Client: The target is an SseB family protein from an unclassified Streptomyces, possibly just one domain of it. What is the site like? I am starting from an 81-residue minibinder.
Target sequence: MEGMYRGNGDPTALVDAFRRAAVLVPVTGGGLWSAAMGGVRWIYGFSSEVALARFALTQETSELSDWEYMTVFGARLLDVVIPAVQEPAGVALDVGSDRPMIFPPVMGIVPNAVALDARAGEGMFR
Starting binder: MSLEELAERLAEIFKEFFSVLYPVSEALRRLDGEEPYTREEFAEKMGRDFARIFFEVLKRHGASEEEVERFIEYMKEKLKR

Structure prediction before any mutation:
Amino acid sequence: MEGMYRGNGDPTALVDAFRRAAVLVPVTGGGLWSAAMGGVRWIYGFSSEVALARFALTQETSELSDWEYMTVFGARLLDVVIPAVQEPAGVALDVGSDRPMIFPPVMGIVPNAVALDARAGEGMFR
Amino acid sequence: MSLEELAERLAEIFKEFFSVLYPVSEALRRLDGEEPYTREEFAEKMGRDFARIFFEVLKRHGASEEEVERFIEYMKEKLKR
């Protein structure tokens, strides 16, 4: 089954793979670890404990020394968590690795109701 | 949102992510005993991975292949500083 290679450059295939993946999401205090960049709230996720640990080694604040995390499917992050943030939000996967990836809040990735490019639905240049 | 607005949002996202990702990559490569990437080398790597998402989003909203190529050039120029 080598069809995955054909879909690696396609955001639909990449999103589908992410949605099926178990993702480690750091938590601090009462919330998910996130950062604001480019007008979007980015929730950090990691594909493995090693990826999370390596990122944690680069952080210098004591708040990050408590590296508790929850494990959720990417689908739950995109379909439930992102809408609950109540501002434009996306997921940043594996920050610090050789293959970081982002899932911005756009149609095809997050529900249309919270997508930046949905502009009251359809009809804009596609 | 217009195609132009979307492209500018994506470029700003790319730029701000670079400012976070590059120091982390540098720190981790030093911890591994490896020479850190230059900013240009890392921008090429990051741009390749992010381009997969950004290209298809822009094309979905009507960008021609030529417009996508100009966007790539624009992103590269923003990172040279």

Consultant: The site combines a hydrophobic patch on the target's strands (Met37, Trp42, Ile102) with neighbouring helices and loops, including charged Arg54, Asp98 and Arg99. The binder's first two helices lie across it. All structures and outcomes here are computed rather than measured, and real binding may differ.

Client: Round one is L21F+Y37W+E56S. Binder Leu21 touches target Val95 and Pro100, Tyr37 grazes Asp98, and Glu56 meets Pro11 near like-charged Asp10. Can this be regarded as beneficial?

Consultant: No, it is predicted to be inconsequential. Phe21 keeps the same partners, Trp37 hydrogen-bonds to target Asp98, and Ser56 removes the repulsion, without net gain. The starting design remains the reference, our best so far.

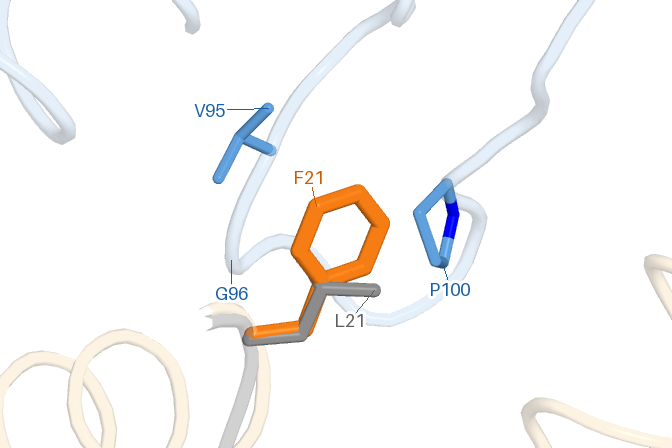
L21F beside target Val95, Gly96 and Pro100, with the old side chain gray, the new one orange and target residues blue. The close-ups each come from a single predicted structure, whose polar contacts are dashed; only those that persist from model to model count as bonds in the text.

Client: Binder Ser2 has no steady target contact. Does S2R render the binder less effective?

Consultant: No; equally effective in the model. Arg2 finds no lasting partner either, which probably explains it.

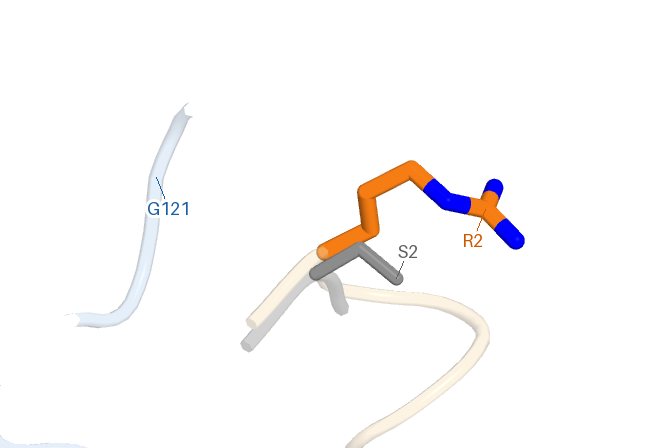
S2R with target Gly121.

Client: Binder Arg52 touches target Gly9 near like-charged Arg99, and Arg60 hydrogen-bonds to the Met107 backbone. Is R52Y+R60Q an improvement or a regression?

Consultant: Neither; it is predicted to perform on par. Tyr52 rests against target Asn8, while Gln60 only brushes Met107 and Gly108. Relieved repulsion may offset the lost bond.

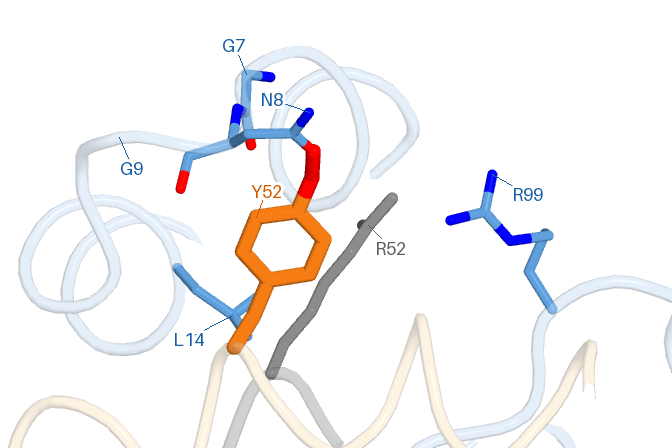
R52Y with target Asn8, Gly9 and Arg99.

Client: Would L31I+R52A tighten or loosen the grip? Binder Leu31 skims target Leu57, and Arg52 still lies against Gly9.

Consultant: Neither, going by the prediction. Ile31 stays marginal and Ala52 still reaches target Gly9, so the long arginine seems dispensable.

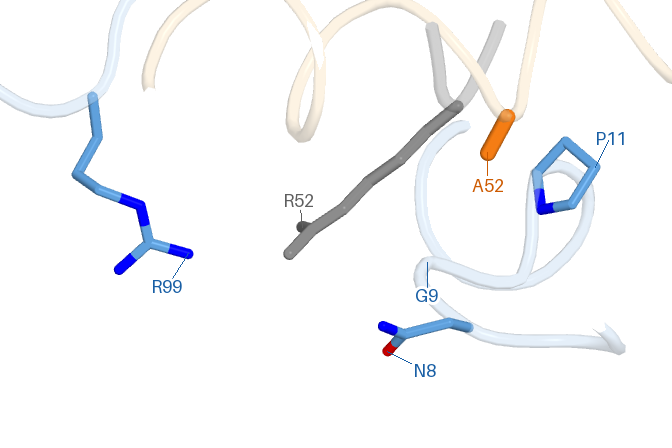
R52A with target Gly9 and Arg99.

Client: What does M1E+E16W+D32R do to affinity? Binder Met1 touches target Leu116, Glu16 contacts Met37 and bonds to the Gly38 backbone, and Asp32 forms a salt bridge with Arg54.

Consultant: It sharply reduces predicted affinity, and the model cannot place the binder reliably. Arg32 facing target Arg54 could turn attraction into repulsion, but no substitution is tested separately.

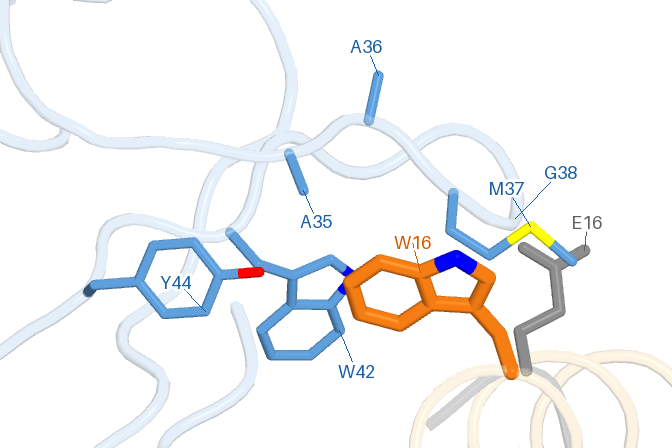
E16W with target Met37, Gly38 and Trp42.

Client: Is I13V+E16K+F54Y an upgrade or a downgrade? Binder Ile13 leans on target Trp42, Glu16 on Met37 and Gly38, and Phe54 on Ile102.

Consultant: A large predicted downgrade, again with no trustworthy placement. All three border the hydrophobic patch, where a shorter side chain, reversed charge or added hydroxyl could each disturb the fit. The reference stays.

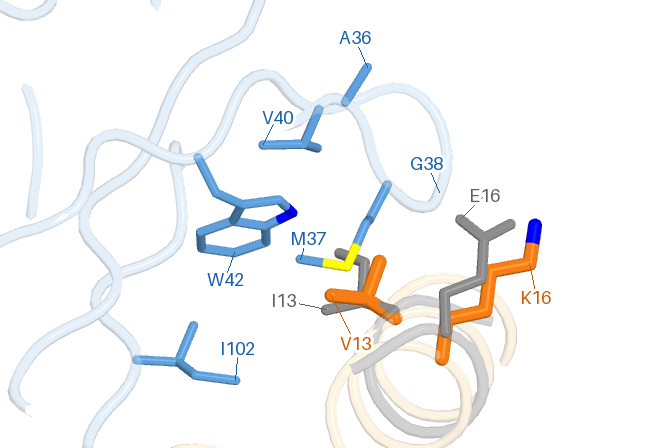
I13V and E16K with target Met37, Gly38, Trp42 and Ile102.

Client: Binder Arg60 has that bond to the target's Met107 backbone. Can R60M be regarded as beneficial?

Consultant: Yes, strongly so in the prediction, and it becomes the reference. Met60 settles against target Thr12 and Gly108. Elsewhere, binder Leu10, Phe14 and Met46 gain contacts with target Pro104, Ile102 and Pro100 respectively, though some others disappear. A flexible, nonpolar side chain probably seats better here than a charge that is costly to bury.

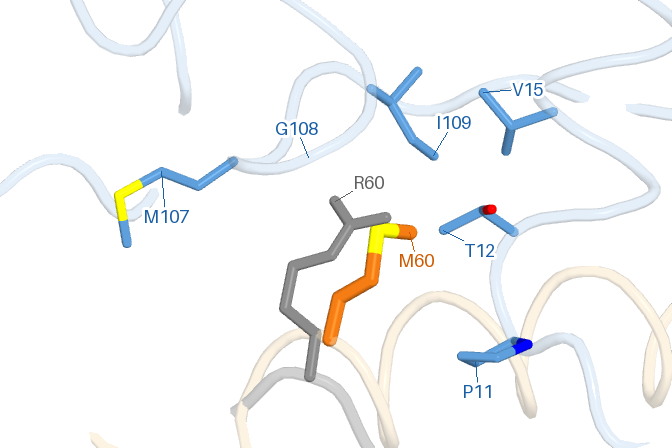
R60M with target Thr12, Met107 and Gly108, the old binder laid onto the new pose.

Client: In this reference, binder Val24 and Leu28 touch target Thr58 and Gly96, Leu28 also meets Arg54, and Phe50 lies on Met101. Does V24Q+L28A+F50N render the binder less effective?

Consultant: Yes, the model rates it less effective. Gln24 hydrogen-bonds to target Thr58 and Gln59, Ala28 retains only Arg54, and Asn50 bonds to the Pro100 and Ile102 backbone. Those bonds may not repay the lost hydrophobic bulk.

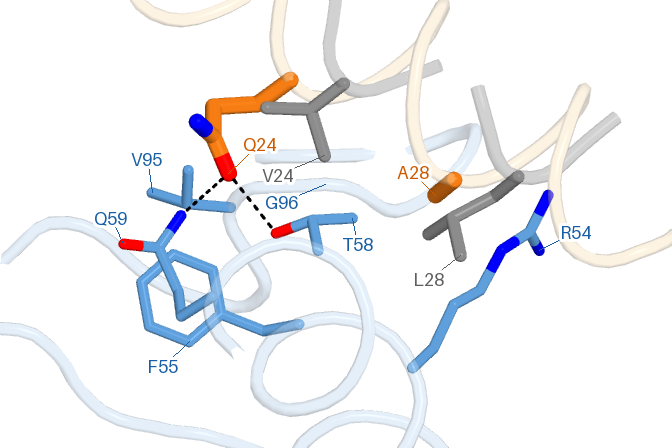
V24Q and L28A with target Arg54, Thr58, Gln59 and Gly96.

Client: Binder Phe17 nestles among target Met37, Trp42, Ala92 and Ile102, while Ala27 has no steady partner. Is F17M+A27K an improvement or a regression?

Consultant: A large predicted regression. Met17 loses target Ala92, Lys27 reaches Thr58, and the contacts gained with R60M at Pro100, Ile102 and Pro104 vanish. Altered seating may be responsible, though I cannot blame either substitution alone.

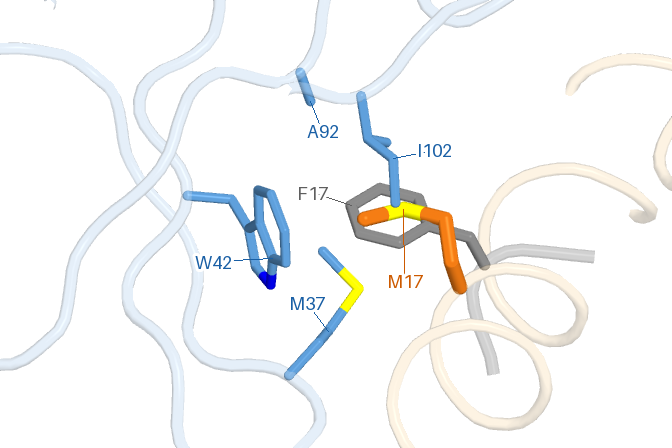
F17M with target Met37, Trp42, Ala92 and Ile102.

Client: Would F50N by itself tighten or loosen the grip, given that binder Phe50 covers target Met101?

Consultant: Loosen it greatly, the model says. Asn50 still touches target Met101 and bonds to the Pro100 and Ile102 backbone, but those groups must give up water to pair. The ring's hydrophobic bulk is apparently worth more.

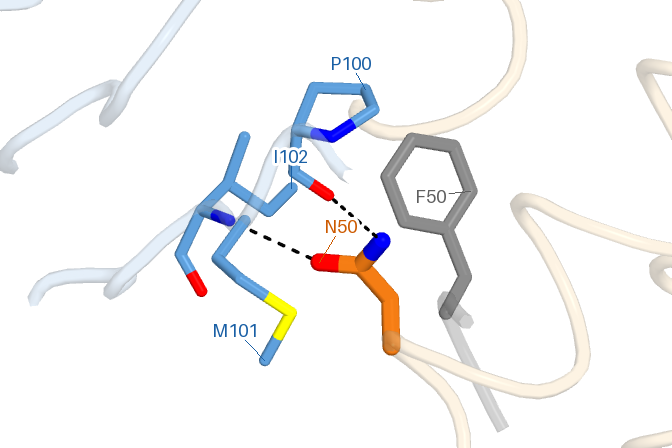
F50N with target Pro100, Met101 and Ile102.

Client: Binder Lys45 bonds to the target's Asp98 backbone, and Met60 touches Thr12 and Gly108. What does K45I+M60K do to affinity?

Consultant: It reduces predicted affinity steeply. The binder shifts, Ile45 hardly reaches target Asp98, and Lys60 has no steady partner. Restoring charge at 60 plausibly undoes the methionine's benefit, though the lost bond may contribute.

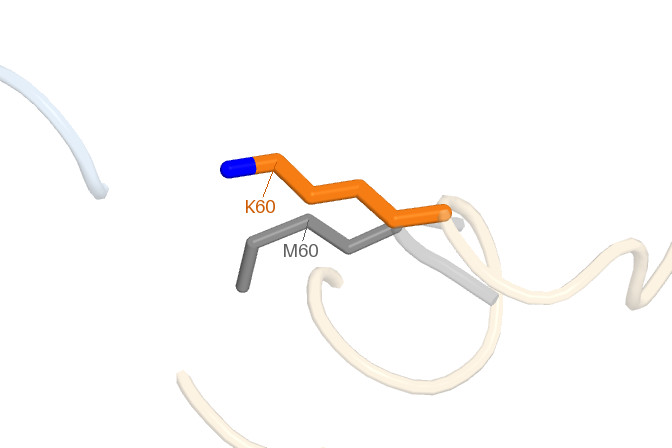
M60K, with the old binder laid onto the new pose and no target residue close enough to draw.

Client: Is K45R+M46Y an upgrade or a downgrade? Binder Lys45 holds target Asp98, and Met46 rests on Pro100.

Consultant: A major downgrade, as modelled. Arg45 loses hold, and Tyr46 leaves target Pro100 to hydrogen-bond with Asp98. A rigid, polar ring may suit this loop less than methionine. The R60M design remains the reference.

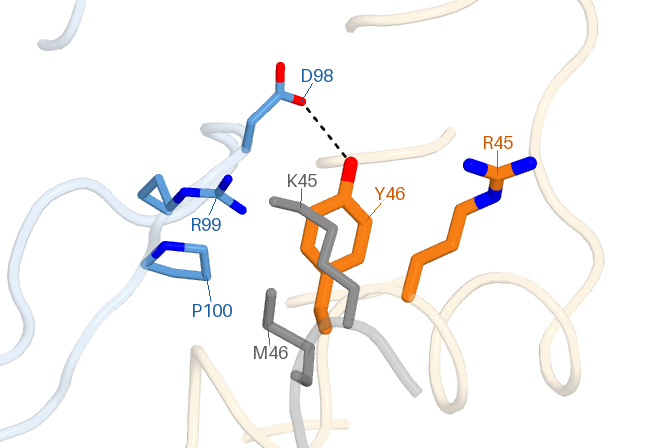
M46Y and K45R with target Asp98, Arg99 and Pro100.

Client: Binder Ala27 lacks a steady contact, while Leu28 meets target Arg54, Thr58 and Gly96. Can A27K+L28A be regarded as beneficial?

Consultant: Yes, it is predicted to help, and both carry forward. Lys27 bonds to the target's Thr58 backbone and forms a salt bridge with Glu60; Ala28 keeps Arg54 and Gly96. Each appeared earlier in a losing combination, so perhaps they cooperate, the smaller residue letting lysine reach the acid.

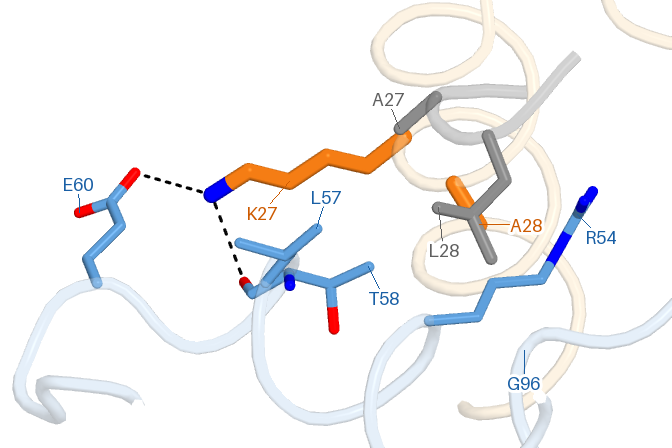
L28A and A27K with target Arg54, Thr58, Glu60 and Gly96.

Client: Binder Met46 touches target Pro100, and Phe55 touches Tyr5 and Pro11. Does M46Y+F55L render the binder less effective?

Consultant: Yes, far less effective in the prediction. Tyr46 keeps target Pro100 this time, but Leu55 loses both partners, perhaps lacking the ring's reach. Both variants with Tyr46 fare badly, though neither isolates it.

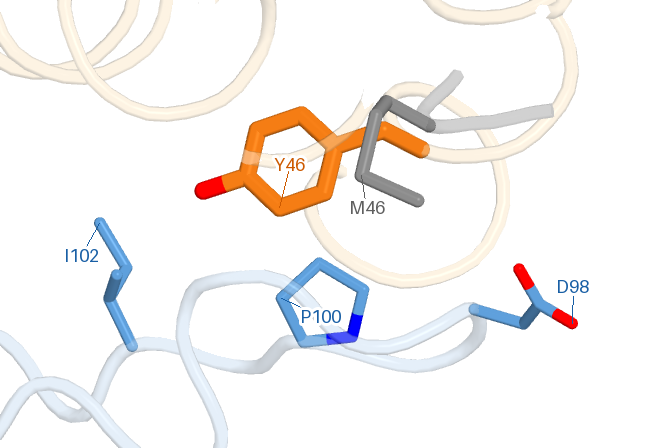
M46Y with target Asp98, Pro100 and Ile102.

Client: Is I53L+M60K+H61N an improvement or a regression? Binder Ile53 sits among target Leu14, Met101, Phe103 and Ile109, Met60 touches Thr12 and Gly108, and His61 meets Met107 and bonds to Asp117.

Consultant: A predicted regression. Leu53 keeps the same neighbours, Lys60 forms a salt bridge with target Asp16, and Asn61 trades Asp117 for the Met107 backbone. Even a paired charge may not replace methionine's nonpolar contact, although the other substitutions could share the blame.

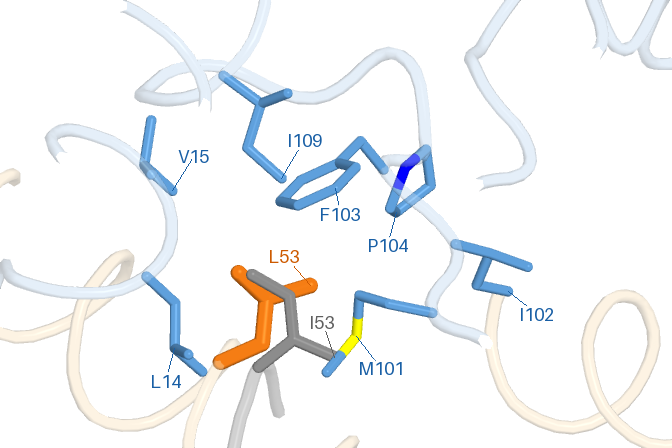
I53L with target Leu14, Met101, Phe103 and Ile109.

Client: Binder Met1 touches target Asp117, Ala28 meets Arg54 and Gly96, and Glu65 has no steady partner. Would M1F+A28T+E65D tighten or loosen the grip?

Consultant: Loosen it, by the model's estimate. Phe1 keeps its contact, Asp65 makes none, and Thr28 adds a bond to the target's Gly96 backbone. However, binder Leu31 loses target Thr58 and Glu34 loses its salt bridge with Arg54, so branched threonine may nudge that helix end.

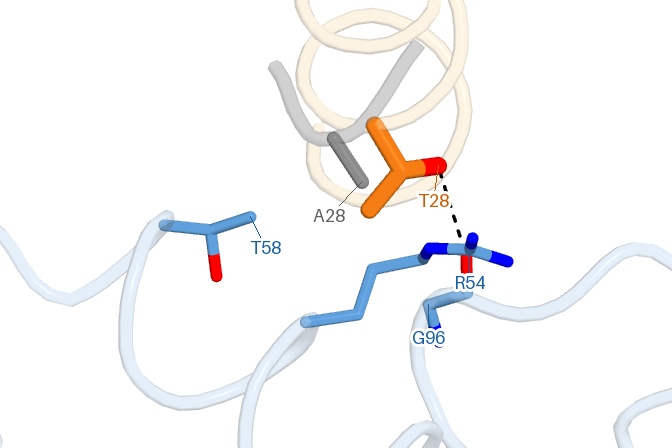
A28T with target Arg54, Thr58 and Gly96.

Client: Binder Val24 now touches target Phe55, Thr58 and Val95. What does V24Q alone do to affinity?

Consultant: It leaves predicted affinity about where it is. Gln24 keeps target Val95 and hydrogen-bonds to Thr58 and Gln59, seemingly an even trade for Phe55. The reference is unchanged.

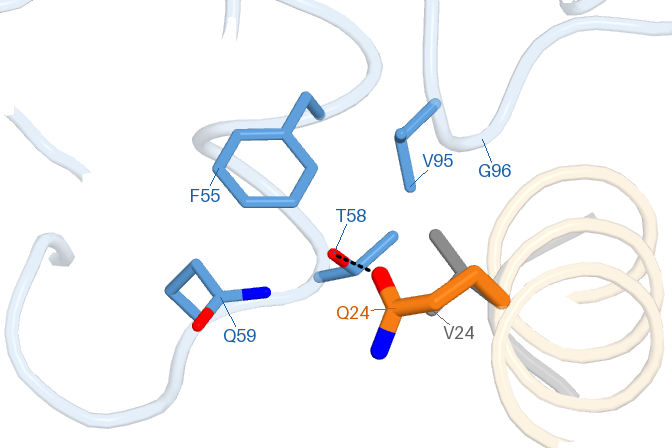
V24Q with target Phe55, Thr58, Gln59 and Val95.

Client: Is F17M+V24Q+D32E an upgrade or a downgrade? Binder Phe17 spans target Met37, Trp42, Tyr44, Ala92, Val95 and Ile102, Val24 sits as before, and Asp32 pairs with Arg54.

Consultant: A predicted upgrade, and the new reference. Met17 keeps target Met37, Trp42 and Ile102, Gln24 repeats its bonds, and the longer Glu32 lies against Arg54 while preserving the salt bridge. Binder Ser25, Tyr37 and Phe42 also engage the target's Ser97–Asp98 loop. Since V24Q alone is neutral and F17M featured in a loss, the benefit may come from Glu32 or from the combination.

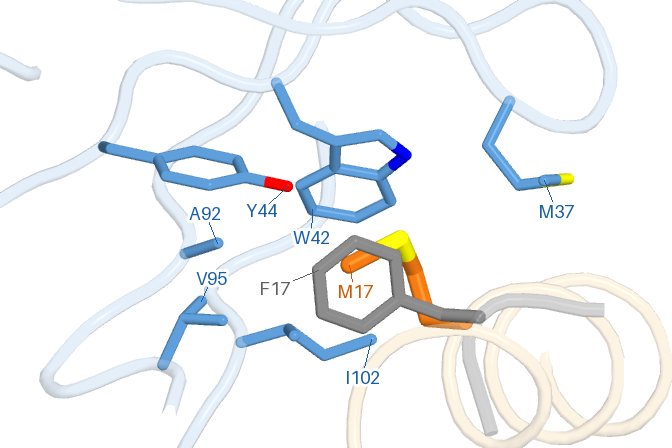
F17M with target Met37, Trp42, Tyr44 and Ile102.

Client: Binder Lys45 now only grazes target Asp98 and Arg99. Can K45I be regarded as beneficial?

Consultant: No, it is inconsequential in the model and is not kept. Ile45 rests against target Arg99; with lysine's backbone bond already gone, there is probably little to lose.

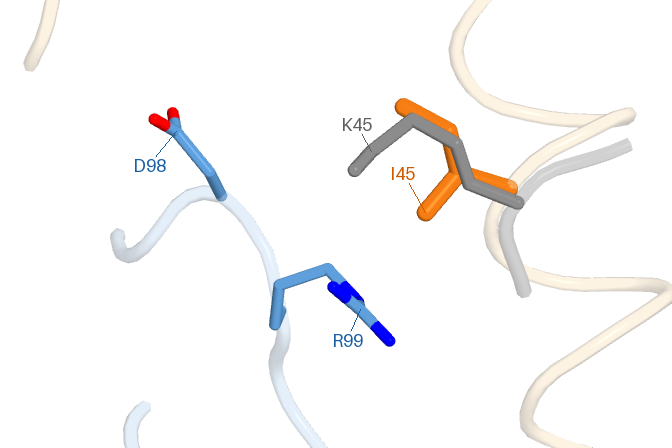
K45I with target Asp98 and Arg99.

Client: Which design is best overall?

Consultant: The one carrying F17M+V24Q+A27K+L28A+D32E+R60M. It has a confidently modelled interface and is predicted to bind far better than the start.
Final binder: MSLEELAERLAEIFKEMFSVLYPQSEKARRLEGEEPYTREEFAEKMGRDFARIFFEVLKMHGASEEEVERFIEYMKEKLKR

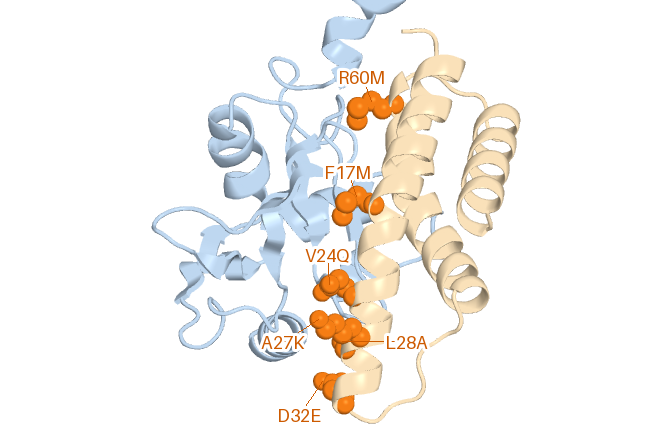
The whole final complex, with the target pale blue, the binder pale orange and side chains that differ from the start as orange spheres.

Client: So what does this target want from a binder?

Consultant: The predictions favor a hydrophobic centre: binder Ile13, Phe14 and Met17 on the target's Met37, Trp42 and Ile102 patch, Met46 on Pro100, and Ile53 against Leu14 and Phe103. The clearest single lessons are methionine at binder position 60, beside target Gly108, and phenylalanine at 50, over Met101.

At the rim, they favor complementary charges: binder Lys27 for target Glu60, with a small Ala28 alongside, and an acid at 32 for Arg54. Binder positions 2 and 52 look tolerant, and 24 accepts valine or glutamine.

They argue against asparagine at binder position 50 and, less certainly because the substitutions come in groups, against positive charge at 32 or 60, tyrosine at 46, and replacing Glu16 or Phe55. Above all, avoid giving up hydrophobic contact in the centre merely to add hydrogen bonds.